Side-chain swaps in a minibinder against glutaredoxin

The surface this binder covers is the region around the CGFC motif of a glutaredoxin from Alphaproteobacteria. It consists of a loop carrying a tryptophan, the start of the following helix, and a neighbouring patch of acidic and polar side chains. The binder is a helical protein of 84 residues. Nothing here is measured: all structures and outcomes are computed predictions.

Target: MAKIEMYYSEWCGFCHRARALLEAKGAQWTGHDVDTVAAARQEMIGRGGGRTVPQIFVDGAPIGGCAELFALEAEGRLDAMLGLAPGDAPDDAPDGAEGSGSTDDAGGSTEDAGG

Starting binder: SRYNRMKGRILSEKDRIKVVRVAGRVASENNMGVEEKAPEYIAKIMAAKTLREAAEVIEKIFSENGLTKYFERALREAAAALAA

Predicted complex (target, then binder):
Amino acid sequence: MAKIEMYYSEWCGFCHRARALLEAKGAQWTGHDVDTVAAARQEMIGRGGGRTVPQIFVDGAPIGGCAELFALEAEGRLDAMLGLAPGDAPDDAPDGAEGSGSTDDAGGSTEDAGG
Amino acid sequence: SRYNRMKGRILSEKDRIKVVRVAGRVASENNMGVEEKAPEYIAKIMAAKTLREAAEVIEKIFSENGLTKYFERALREAAAALAA
Repeated sequence: MAKIEMYYSEWCGFCHRARALLEAKGAQWTGHDVDTVAAARQEMIGRGGGRTVPQIFVDGAPIGGCAELFALEAEGRLDAMLGLAPGDAPDDAPDGAEGSGSTDDAGGSTEDAGG
Repeated sequence: SRYNRMKGRILSEKDRIKVVRVAGRVASENNMGVEEKAPEYIAKIMAAKTLREAAEVIEKIFSENGLTKYFERALREAAAALAA
């Protein structure tokens, strides 16, 4: 399973879009809120993520931000990148991993997820 | 309203963080440009001592960003976040 991290700000609209896509996939991630966690922005920069949010890391490697995430989805590559099972149909499927995952207070996998 | 019952609440640091995050989400979903001044706006909200003071700050921020119609939603969601 891929370890997914996202550096984000609630004041950033692209971060909301990236979060929504990950949640629609049922992906689990650890969120790092750059506005309210003192070290998070410097950690993002120091890990090679650049200065802007969102920044997404998979197994420690930066894969980019919102545009890169959506490009992978449009190309049909996102599920494999995230280590998700291809072919899961969301029709009348039961609730997924909603509410599970990281316990970070700033975390992105909270109850907002997974409509 | 829940806000009216809570407006005198003295905010802890955790409370102010919740209010910052709610205000940011509501604002940025409806005006992507607020990100540019986010550090300034966050500092202003974090300086508020009560929910009423935070609401006054948020009202000014929303007014200057063309978000006045979203202010009541932000207030409602902030009060809900603090009540949880």

At the start, binder residues A23, S28, V34, A38, Y41, I42 and I45, from helices 2 and 3, surround target W11, and the backbone of binder V20 hydrogen-bonds to it. Every swap below is in the binder. Each design is built on, and compared with, the best one so far, which I call the template.

The model says R21->Y, in helix 2, greatly weakens the interface. The arginine forms salt bridges with target E10 and D33 and a hydrogen bond to target Y8, whereas the tyrosine design cannot be placed reliably. The likely reason is that this acidic patch needs a positive partner, which a neutral ring cannot supply.

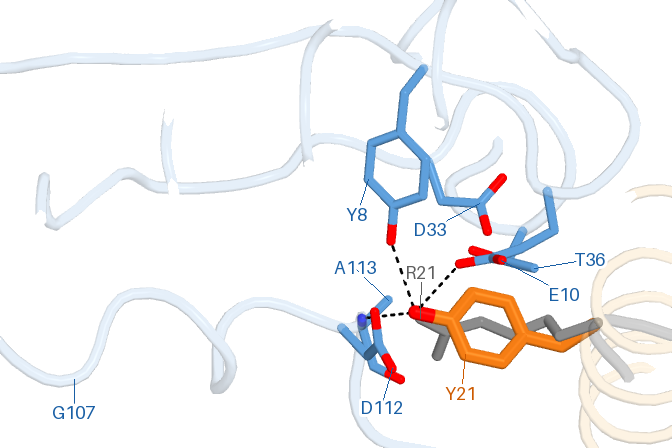
R21->Y beside target Y8, E10 and D33, with the old side chain in gray, the new one in orange and target residues in blue. Only one of the repeated predictions is pictured each time, with dashes for its possible hydrogen bonds; the description keeps to bonds found in a majority of the models.

Combining R21->K, A38->Y and I42->R gives a large loss of predicted affinity. No dependable binding mode emerges. Lysine keeps the charge at 21, but A38 and I42 both lie against target W11 from helix 3, where a bulky ring or a charge may fit poorly. Any of the swaps could be responsible.

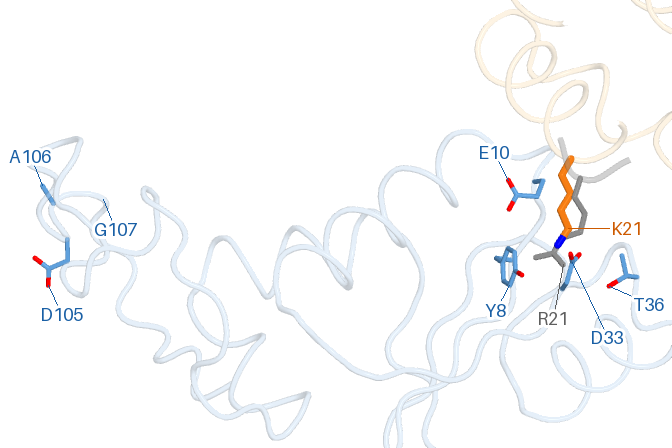
R21->K with target Y8, E10, D33 and T36.

With R21->Y, R25->T and M32->S, modelled binding is far worse than the template's. In the template, R25 rests on target H16 and M32 covers target G13 and F14; the new design has no trustworthy placement. R21->Y is very damaging alone, so this says little about the other two.

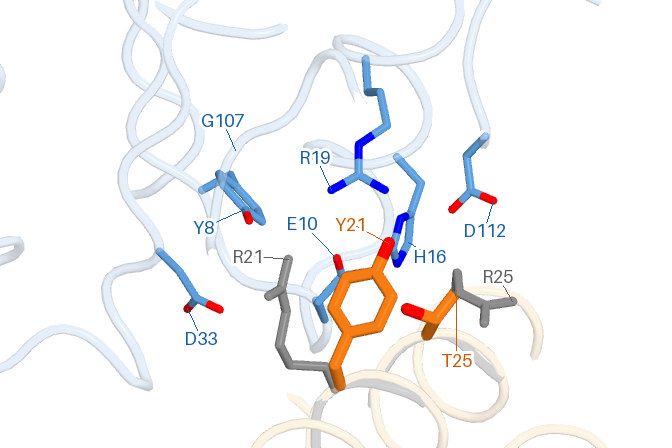
R21->Y and R25->T near target Y8, E10, H16 and D33.

R25->L, in helix 2, is predicted to weaken the interface. Leucine still lies against target H16, but the backbone-to-backbone hydrogen bond with target E10 goes, as does the bond from binder R21 to target Y8. A side chain can evidently influence how the neighbouring backbone sits.

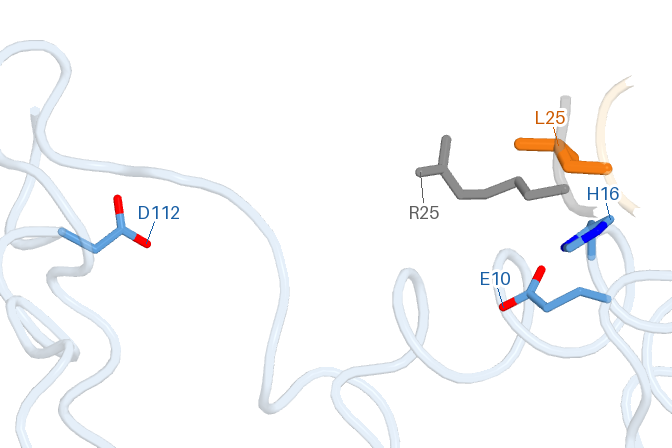
R25->L with target E10 and H16.

The design with I17->V, R21->Y and I42->V shows a steep drop in predicted affinity. I17 normally touches target T36, and I42 touches target W11 and D35. Valine shortens both, but there is no reliable complex to inspect, and the tyrosine at 21 could account for the drop by itself.

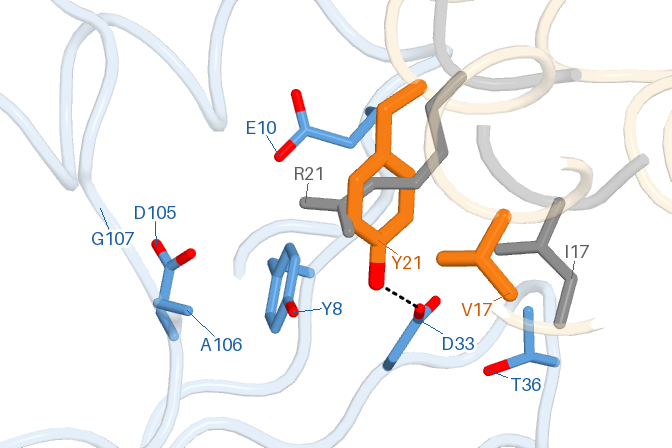
R21->Y and I17->V near target Y8, E10, D33 and T36.

After A23->L, expected binding falls below the template's. This helix 2 alanine sits against target W11, and with leucine the model is unsure where the binder goes. Without new contacts to examine, the cause stays open.

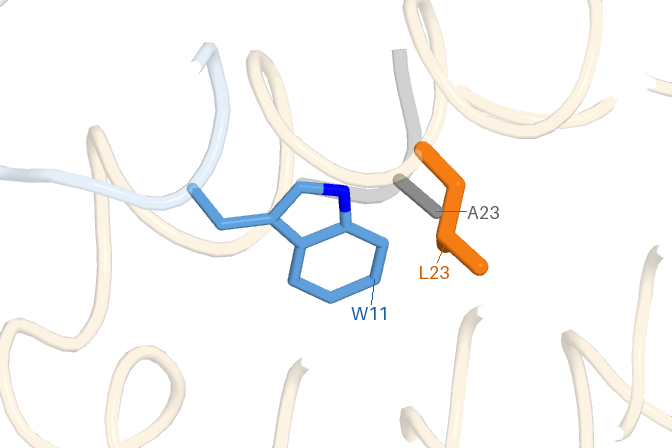
A23->L next to target W11.

According to the model, V20->P, R21->K and Y41->W together weaken the interface. P20 keeps the backbone bond to target W11, W41 still contacts that ring, and binder A27 now joins in. K21 touches target E10 and T36 and pairs with D33, but lacks arginine's salt bridge to E10 and hydrogen bond to Y8. Lysine may be only a partial substitute, although proline could also strain helix 2.

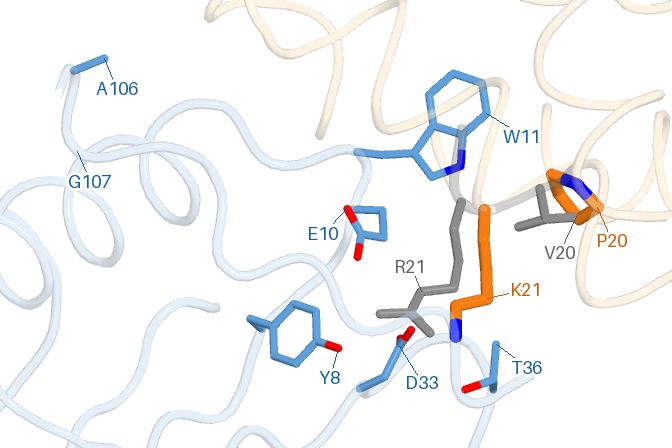
R21->K and V20->P with target Y8, E10, W11 and D33.

E29->K brings a large predicted loss of affinity. The glutamate, late in helix 2, only grazes target H16, and the lysine design finds no convincing position. So slight a contact does not explain the result, though added positive charge near the histidine and binder R25 may be unfavorable.

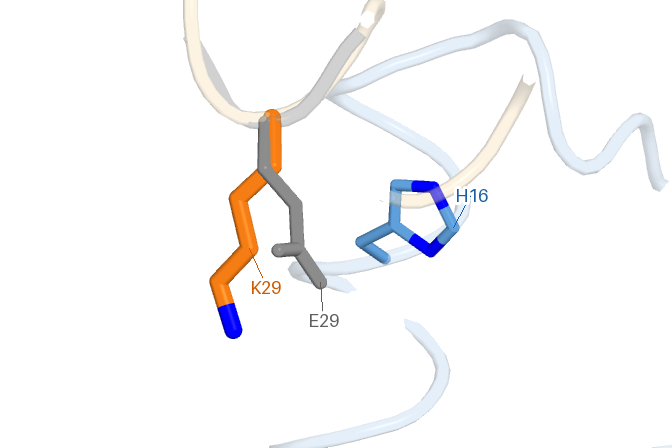
E29->K beside target H16.

With V20->I, R25->E and M32->A, computed binding is worse than the template's. The backbone bonds at 20 and 25 survive, but E25 puts a negative charge near target E10, and A32 no longer reaches target G13 and F14. Binder R21 also gives up its hydrogen bond to target Y8 and salt bridge to E10, while gaining a bond to target T36. Repulsion and lost packing are both plausible causes.

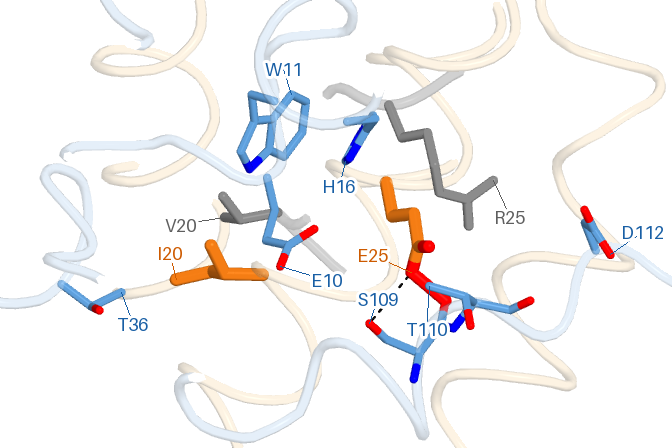
R25->E and V20->I near target E10, W11, H16 and T36.

The model finds a weaker interface for R25->T alone. Threonine keeps the backbone bond to target E10 and adds another hydrogen bond to it, but leaves target H16 uncovered. Since leucine reaches H16 and also loses, I infer that arginine's length and positive charge are useful together.

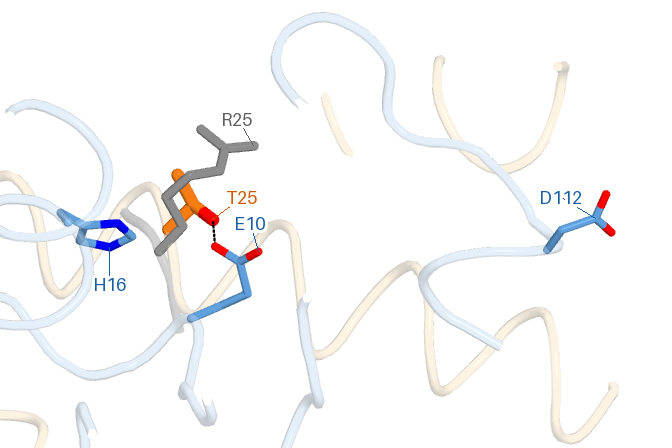
R25->T with target E10 and H16.

E29->L gives a gain in predicted affinity. Where glutamate only brushes target H16, leucine packs against it. A medium-sized nonpolar side chain seems to suit the histidine ring better than either charge does. This design becomes the template.

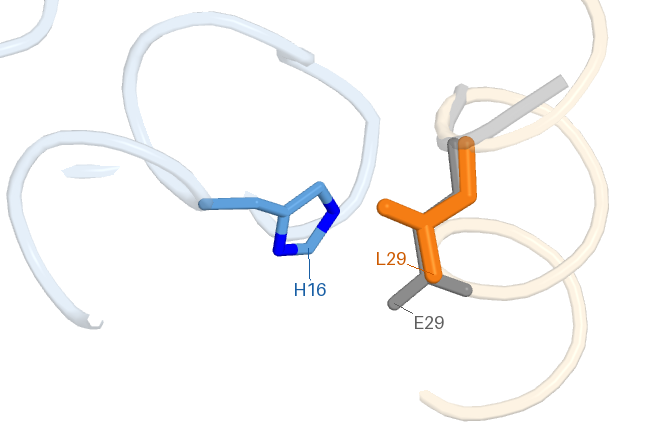
E29->L beside target H16.

With V20->I, S28->A and N30->R, all in helix 2, modelled binding is better than the template's. I20 retains the backbone bond to target W11, and position 30 makes no lasting contact before or after. A28 stays against W11 but drops serine's hydrogen bonds to target H16 and the E10 backbone, and the binder shifts. Hydrogen bonds must repay the cost of shedding water, so losing them need not hurt, but no single swap can take the credit. All three carry forward.

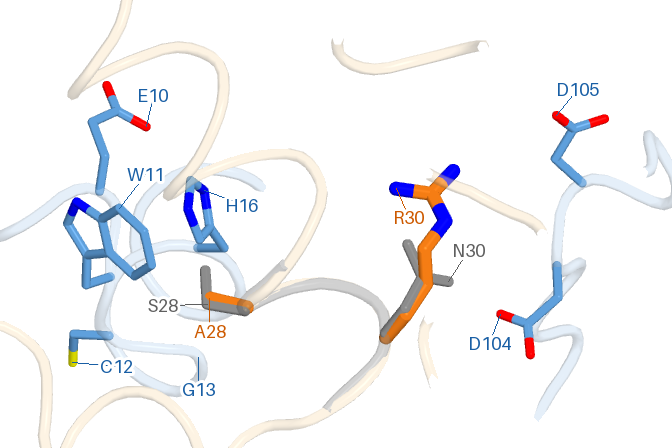
S28->A and N30->R with target E10, W11, C12 and H16.

The model says G24->R severely weakens the interface. This helix 2 glycine lies just within reach of target E10, W11 and H16, and the arginine design yields no credible complex. The helix probably passes too close to the target here to admit a long side chain.

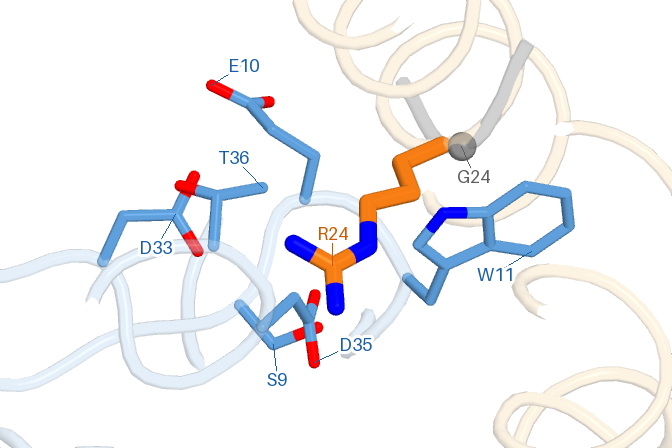
G24->R among target S9, E10, W11 and D33.

A23->I leaves predicted affinity about level. Isoleucine contacts target W11 as alanine does, with the binder in a shifted position. Leucine is the same size and lost ground on the earlier template, so shape or the intervening swaps may matter more than bulk. The template keeps alanine.

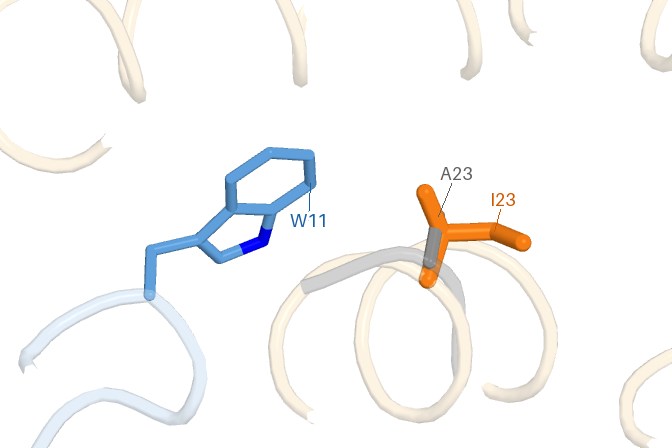
A23->I next to target W11.

After L29->W, binding is expected to be worse than the template's. Both side chains lie against target H16, so the contacts alone do not explain the difference. The large, rigid indole may simply fit less well than leucine.

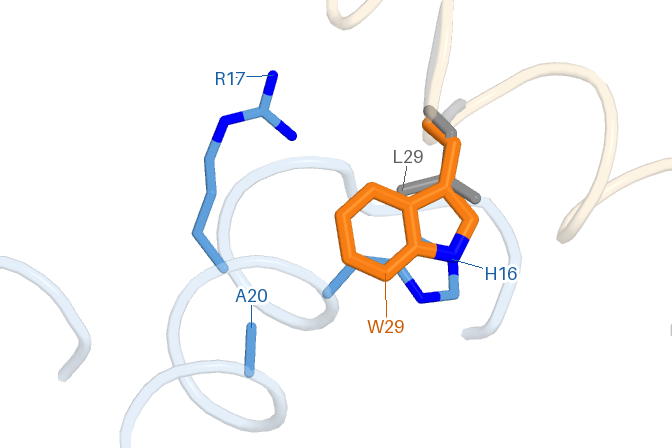
L29->W with target H16, R17 and A20.

Y3->T, R21->Y and K69->R together greatly weaken the modelled interface. Y3 in helix 1 and K69 in helix 5 have no persistent target contact, while R21 in this template rests on target E10 and pairs with D33. As in every other design with tyrosine at 21, placement becomes uncertain, which makes that swap the main suspect.

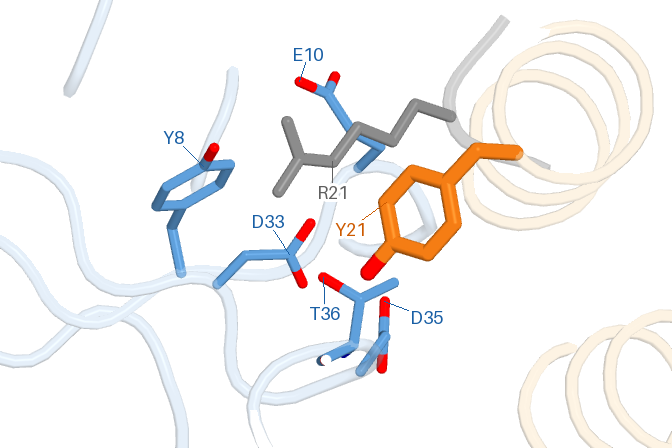
R21->Y near target Y8, E10, D33 and D35.

For L29->F, R30->V and E72->K, predicted affinity falls sharply. The binder shifts, and F29 loses leucine's contact with target H16. Positions 30 and 72, the latter in helix 5, have no stable hold on the target either way. The lost packing may contribute, but indirect effects of the other swaps cannot be excluded.

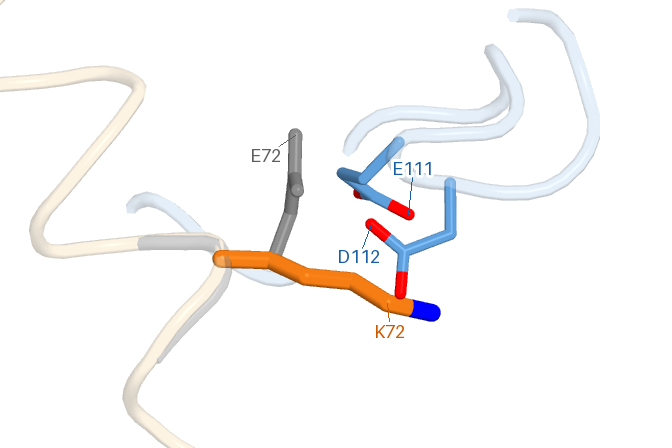
E72->K with target E111 and D112.

The best design overall carries V20->I, S28->A, E29->L and N30->R. It is predicted to bind far better than the start, and its interface is modelled with confidence.

Final binder: SRYNRMKGRILSEKDRIKVIRVAGRVAALRNMGVEEKAPEYIAKIMAAKTLREAAEVIEKIFSENGLTKYFERALREAAAALAA

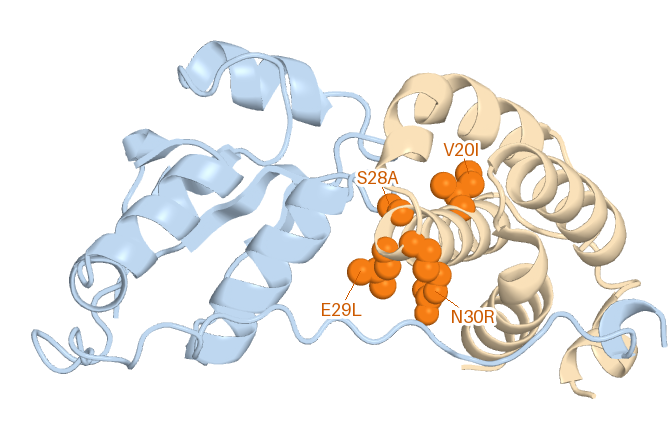
The whole final complex, with the target in pale blue, the binder in pale orange and side chains that differ from the start as orange spheres.

The predictions favor a largely nonpolar cradle for target W11, built from binder A23, A28, V34, E35, A38, Y41, I42 and I45, with a backbone hydrogen bond from position 20. Beside it, they favor arginine at 21 facing target E10 and D33, arginine at 25 spanning target E10 and H16, and leucine at 29 against H16. Binder I17 and M32 cover the edges, though neither is tested alone, and I20, A28 and R30 are supported only as a set.

The model's preferences also suggest keeping glycine at 24 and alanine or isoleucine at 23. The things to avoid are tyrosine at 21, a long side chain at 24, shorter uncharged replacements at 25, and a charge or a large aromatic ring at 29.